The starting design is a 126-residue nanobody set against an HPF/RaiA family ribosome-associated protein from Polaromonas. Every structure here is a computed model, and whether a mutation raises, lowers or preserves binding is likewise calculated rather than measured.

Target sequence: MQVIFESRDTEGRQFQALAEQRVRFVLRRLSWLVPQANIRLSDVNGPRGGIDKRCQVEFTTQGSGRIISTATAANWRAALEGALARAARRIVRSVQRSQVRERMQPRQALFATDL

Starting nanobody: EVQLQASGGGLVQAGGSLRLSCAASGRTSSLYVMAWFRQAPGKEREFVTAISWKSGSTSYTDSVKGRFTISRDNAKNTVYLEMNSLKPEDTAVYYCATLPRDGRLATSLDDLENYWGQGTQVTVSS

Computed backbone of the complex, before any changes:
Amino acid sequence: MQVIFESRDTEGRQFQALAEQRVRFVLRRLSWLVPQANIRLSDVNGPRGGIDKRCQVEFTTQGSGRIISTATAANWRAALEGALARAARRIVRSVQRSQVRERMQPRQALFATDL
Amino acid sequence: EVQLQASGGGLVQAGGSLRLSCAASGRTSSLYVMAWFRQAPGKEREFVTAISWKSGSTSYTDSVKGRFTISRDNAKNTVYLEMNSLKPEDTAVYYCATLPRDGRLATSLDDLENYWGQGTQVTVSS
Repeated sequence: MQVIFESRDTEGRQFQALAEQRVRFVLRRLSWLVPQANIRLSDVNGPRGGIDKRCQVEFTTQGSGRIISTATAANWRAALEGALARAARRIVRSVQRSQVRERMQPRQALFATDL
Repeated sequence: EVQLQASGGGLVQAGGSLRLSCAASGRTSSLYVMAWFRQAPGKEREFVTAISWKSGSTSYTDSVKGRFTISRDNAKNTVYLEMNSLKPEDTAVYYCATLPRDGRLATSLDDLENYWGQGTQVTVSS
């Protein structure tokens, strides 16, 4: 898994090691499923503000193409964790769709339409 | 349940080529991703390559890029691994894998488990 980190804000740049550690931990059992992860930090309200730290997580996945999730928070770690949690849920939902479709979709639902 | 059968292994000289195949049977309509892993004696099982079942997009571990090619035949529910320019360090048991293994509905990343079929031995002599 390749991890690419960008930060538009100088303060955010010091979070590169934490961001890489967190991505690799969250995907520790499935890193082969996500050959590339892009993490981007920015400060959406400029020099000051409450909830103004933004993290964008982009996972390039083997099964679901590209997944992009964002979160904003009062601090960089909370924004990162929020974006990671959202991206992880989307991977799980992609797999769930495959599982549900198999259980809920007999071939073209032919037996349900024997009307 | 999906069942996986890997085949095509053997003994080959360094610089030689082999083609592995992995046939999937059972509930193949739920295939999401198929992959190849390998395990050398005394080492942990490692990722080699994967292919997305629907899109056909691929990824490779760095040590095999340019030498190995994964492909799929959706009609036959089969993936192939073409191995060229084989090296002694490629000696391992090769496993094909799929995700997810069982029919239980996943609720988190921790609920996802790889399923490995039976492995096929590849031996590259110097």

Residues are numbered sequentially along each chain, not by an antibody scheme. The binder's V33, A35, F37, F47, A50 and L99 surround target W32. In CDR3, L109 lies on a hydrophobic patch formed by target V26, L30, A88, I91 and V92, while neighbouring D110 makes a salt bridge with target R28. CDR2 hydrogen-bonds to target Q62. Each candidate mutates the template, meaning the best binder so far.

The binder with L99→Y + R104→T is predicted to bind far less avidly than the starting design. In the template, L99 rests against target W32 and L33, and the backbone of R104 hydrogen-bonds to target Q99. The candidate cannot be placed reliably on the target, so neither CDR3 mutation can be singled out. Both are dropped.

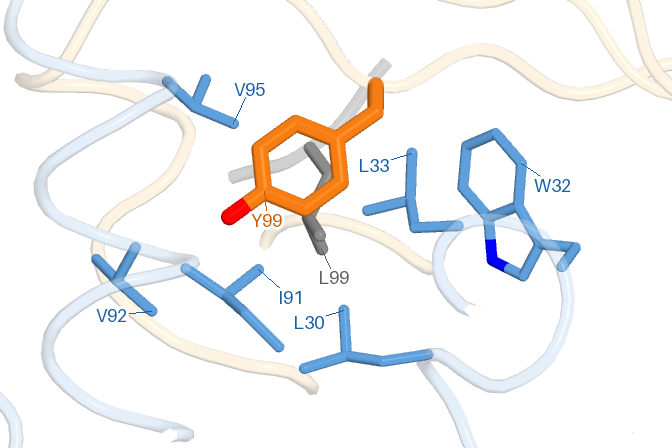
L99→Y is shown with the old side chain gray, the new one orange, and target residues including L30, W32 and L33 blue. In every panel, a dashed line is a polar contact in that particular model; the text follows the consensus of the predictions, so the two can differ.

When it comes to L105→R in CDR3, predicted binding gets better, and this candidate becomes the template. The leucine only grazes target Q96 and Q99, and the arginine has no lasting partner. Elsewhere, binder S30 trades its contact with target E102 for a backbone hydrogen bond to Q99, and binder S57 gains one to target Q62. A charged side chain may suit a position with so little to pack against.

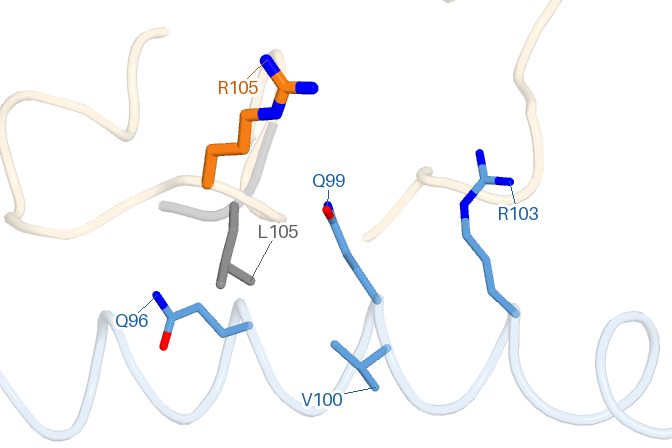
L105→R is shown with target Q96, Q99, V100 and R103.

Following D110→N, modelled binding is essentially unaltered. The neutral amide gives up the salt bridge to target R28 and merely brushes R28 and R29, which suggests that this charge pair contributes little overall. The template keeps D110.

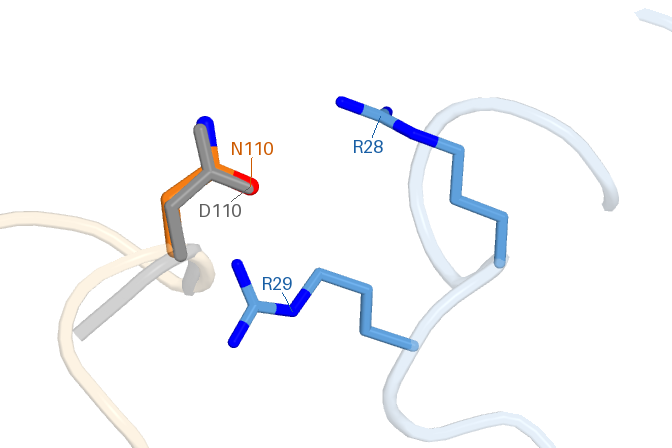
D110→N is shown with target R28 and R29.

In the computational screen, S52→N + D102→R is predicted to weaken binding greatly. S52 in CDR2 hydrogen-bonds to target Q62 and the backbone of G63, whereas D102 in CDR3 hardly reaches target Q99. The larger asparagine might disturb those bonds, but without a dependable model of the complex the cause remains open. Neither mutation is kept.

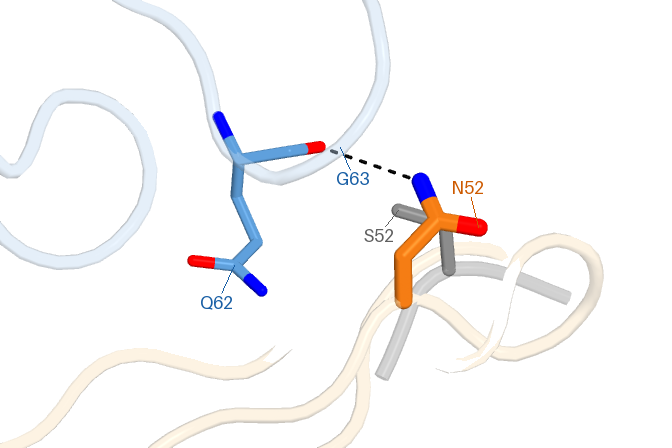
S52→N is shown with target Q62 and G63.

The binder bearing L109→H is expected to stick less well than the template. Histidine still meets target V26 and A88 and adds a hydrogen bond to the V26 backbone, but it loses leucine's contacts with target L30, I91 and V92. A polar ring seems a poor substitute for an aliphatic side chain spanning this patch, and L109 stays.

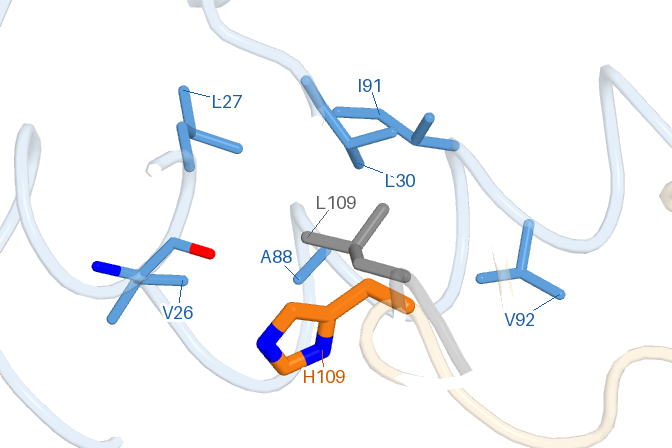
L109→H is shown with target V26, L27, L30, A88, I91 and V92.

Given K54→S + R101→L + A106→I, the model expects improved binding, and all three are carried forward. Neither K54 nor R101 of the binder holds a steady contact beforehand. In the shifted pose, S54 skims target S98 and R101, L101 leans on target S98, and I106 preserves alanine's backbone hydrogen bond to target Q96. Less positive charge and more nonpolar surface beside the target helix may help, though this candidate cannot apportion the credit.

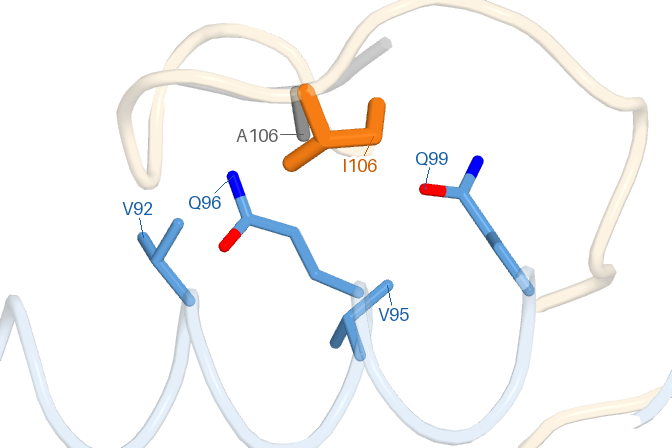
A106→I is shown with target V92, V95, Q96 and Q99.

The binder with L101→Y + R104→H + T107→L should, by calculation, bind far less avidly than the template. Beforehand, L101 contacts target S98, the R104 backbone bonds to target Q99, and T107 lightly touches target V92 and Q96. No trustworthy pose emerges for the candidate, so contacts cannot explain the loss. The template stands.

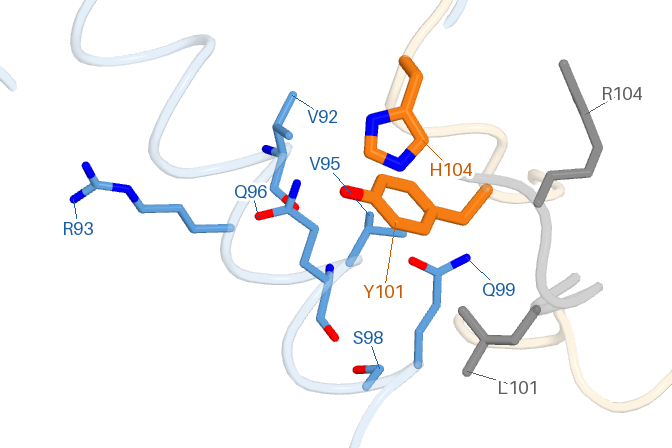
L101→Y + R104→H is laid onto the template's pose, with target residues including V95, Q96, S98 and Q99.

As for D102→R alone, predicted binding gets much worse, and the candidate is set aside. Neither side chain steadily engages the target. Binder Y32 loses its packing against target S94, while other contacts appear, including binder I106 against target V95. These scattered changes do not account for so large a drop.

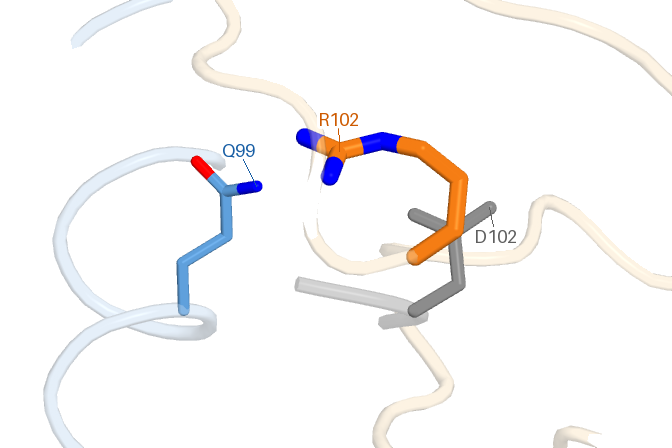
D102→R is shown with target Q99.

Following Y32→M + R104→K, computed binding is sharply reduced. Y32 in CDR1 hydrogen-bonds to target S94 and lies along S94, V95 and S98, whereas methionine meets target F111 instead. Lysine retains the backbone bond to target Q99, but binder A97 and W116 lose touch with target W32. Removing the tyrosine is a plausible cause, although it is not tested alone. Both mutations are discarded.

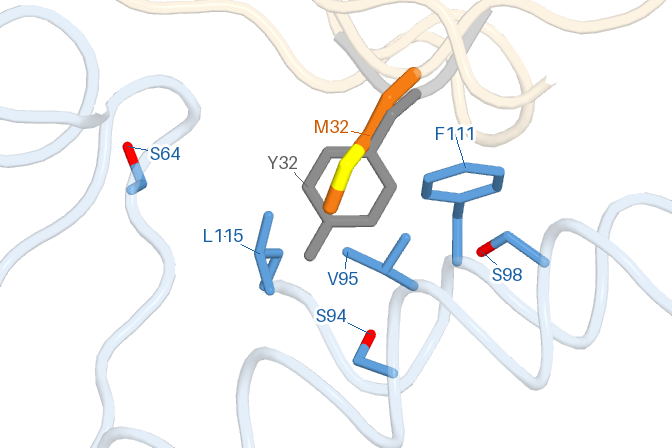
Y32→M is shown with target residues including S94, V95, S98 and F111.

In the screen, P100→V is predicted to strengthen binding, and it enters the template. Neither residue maintains contact with the target. Elsewhere, binder V33 and A50 gain target F111, and binder Y32 leaves target S94 and picks up L110. The benefit is presumably indirect, perhaps because removing proline's ring lets the CDR3 backbone settle differently.

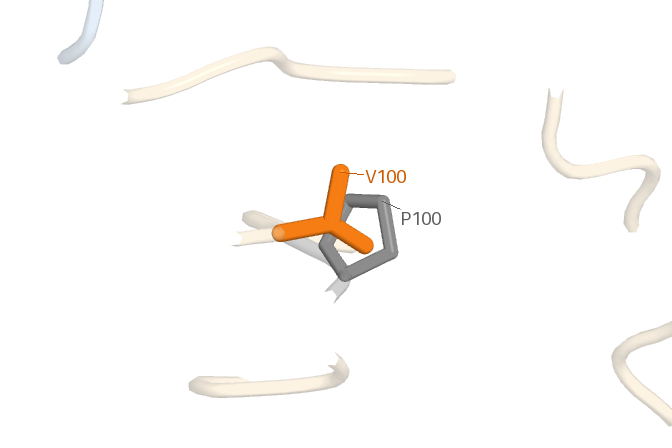
P100→V is shown with the earlier binder laid onto the candidate's pose and no target residue near enough to draw.

The binder bearing Y32→P + V33→K + A97→L is modelled as sticking far worse than the template. The pose moves, and proline loses tyrosine's contacts with target V95, S98 and L110. K33 keeps target L33, exchanges F111 for W32 and bonds to the backbone of target Q62. L97, like alanine, touches target W32. Losing an aromatic ring and placing a charge among hydrophobic residues could both be costly. None is retained.

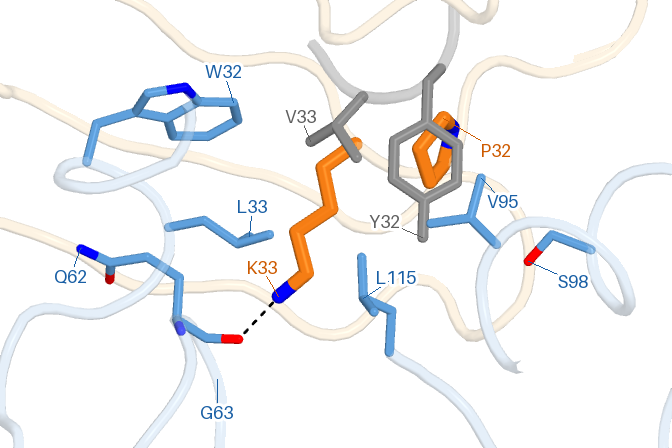
Y32→P + V33→K is shown with target residues including W32, L33, Q62 and V95.

Given Y32→M + I106→W, the model expects greatly diminished binding, so the template is unchanged. Tryptophan keeps isoleucine's contact with target V92 but loses V95 and the backbone bond to Q96. Methionine meets target Q96 in place of tyrosine's partners, and in the altered pose binder V33, A50 and S52 all release target F111. The indole may be too bulky here, but its effect cannot be separated from methionine's.

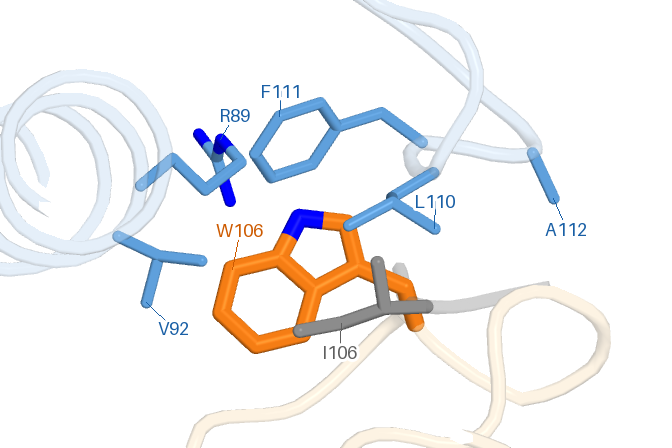
I106→W is shown with the earlier binder laid onto the candidate's pose, near target residues including R89, V92 and F111.

The binder with D102→R + R104→A is predicted to bind more avidly, and both mutations join the template. The contacts offer no explanation: R102 brings a like charge near target R29, where aspartate had no steady partner, and A104 loses the backbone bond to target Q99. Since D102→R alone fares badly on an earlier template, its effect may depend on the neighbouring A104 or V100.

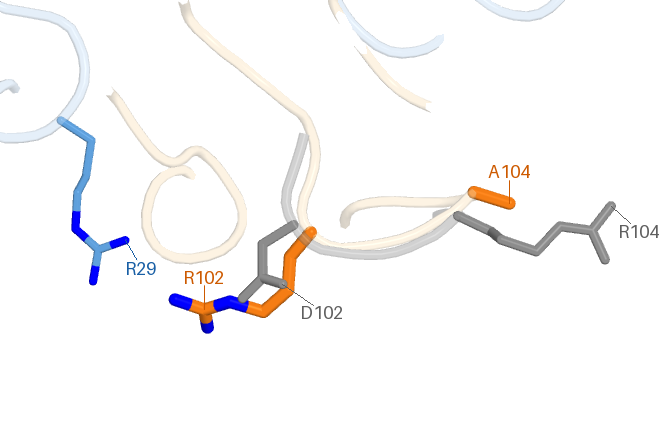
D102→R + R104→A is shown with target R29.

When it comes to N114→W in CDR3, predicted binding gets far worse. Asparagine hydrogen-bonds to the backbone of target R29 and sits against W32, while tryptophan only grazes target R29 and L30. The pose shifts, and binder A35 and L99 also lose target W32. The large ring probably does not fit this edge of the interface, and N114 remains.

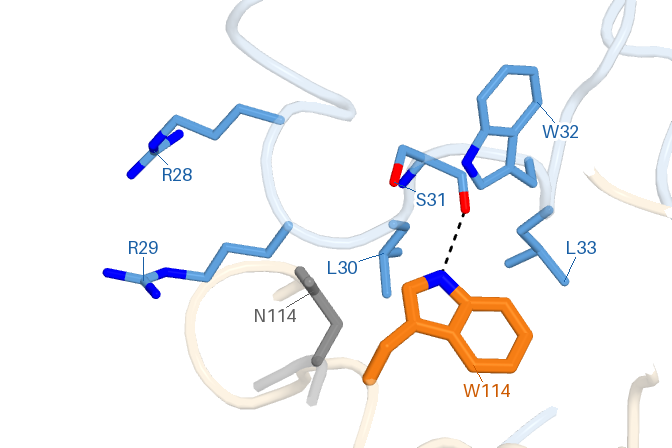
N114→W is shown with target residues R28 through L33.

Following I106→A, modelled binding is greatly reduced. This reversion keeps the backbone bond to target Q96 but removes the packing against V92 and V95, and binder N114 and W116 slip off target W32. New hydrogen bonds from CDR2 evidently do not compensate. Tested alone, the mutation supports a role for isoleucine's nonpolar side chain, which is kept.

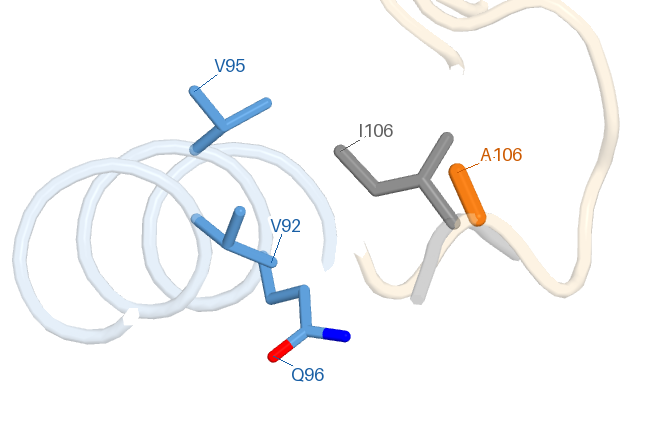
I106→A is shown with target V92, V95 and Q96.

In the screen, S57→N + L101→R + S108→R is predicted to weaken binding. Binder positions 57 and 108 make little or no contact before or after. R101 retains leucine's packing against target V95 and Q99 and even adds a salt bridge to target E102. The contacts leave the decline unexplained, and all three mutations are dropped.

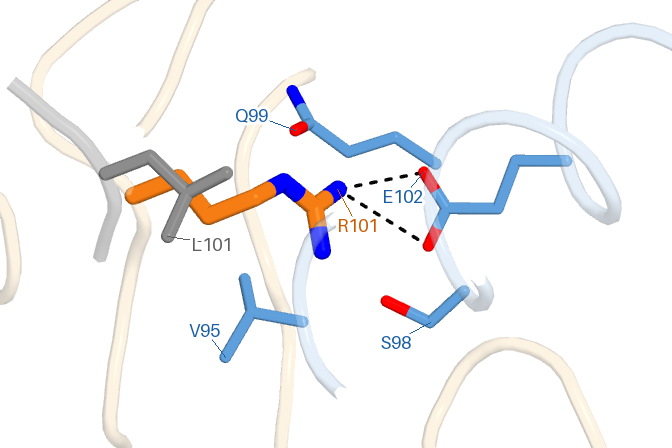
L101→R is shown with target V95, S98, Q99 and E102.

The binder bearing L99→Y alone is expected to stick less well than the template. Tyrosine keeps target L30 and W32, adds L33, and hydrogen-bonds to the backbones of target R29 and S31. However, the pose changes: binder L112 and N114 lose their bonds to target R29, and N114 leaves target W32. The larger residue appears to gain contacts at its neighbours' expense, and L99 stays.

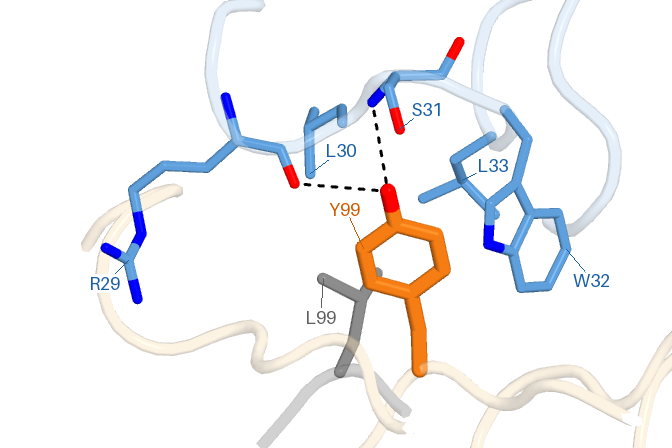
L99→Y is shown with target residues R29 through L33.

The best design overall carries K54→S + P100→V + R101→L + D102→R + R104→A + L105→R + A106→I. It is predicted to bind far better than the starting design, and its interface is modelled with confidence.

Final nanobody: EVQLQASGGGLVQAGGSLRLSCAASGRTSSLYVMAWFRQAPGKEREFVTAISWSSGSTSYTDSVKGRFTISRDNAKNTVYLEMNSLKPEDTAVYYCATLVLRGARITSLDDLENYWGQGTQVTVSS

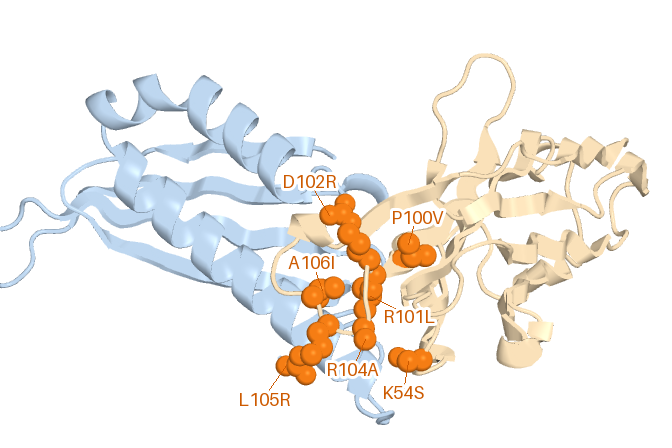
The whole final complex is shown with the target pale blue, the binder pale orange, and side chains that differ from the start as orange spheres.

Against this target, the predictions favor moderately sized aliphatic side chains on two hydrophobic surfaces. On one, binder L109 spans target V26, L30, A88, I91 and V92, while binder I106 covers target V92 and V95 and bonds through the backbone to Q96. On the other, target W32 is enclosed by binder V33, A35, F37, A97, L99, N114 and W116. Here leucine is preferred to tyrosine at 99, and a compact, hydrogen-bonding asparagine to tryptophan at 114. Binder Y32 and L101, both against target V95, also look worth keeping, though they are only ever changed alongside other residues.

Around this core, the models favor valine over proline at binder position 100 and arginine over leucine at 105, while the D110 salt bridge appears dispensable. R102 is favored only in a design that also carries V100 and A104. The predictions argue against a polar ring at 109, trimming 106 to alanine, or crowding target W32 with larger aromatics, even when such changes bring new hydrogen bonds.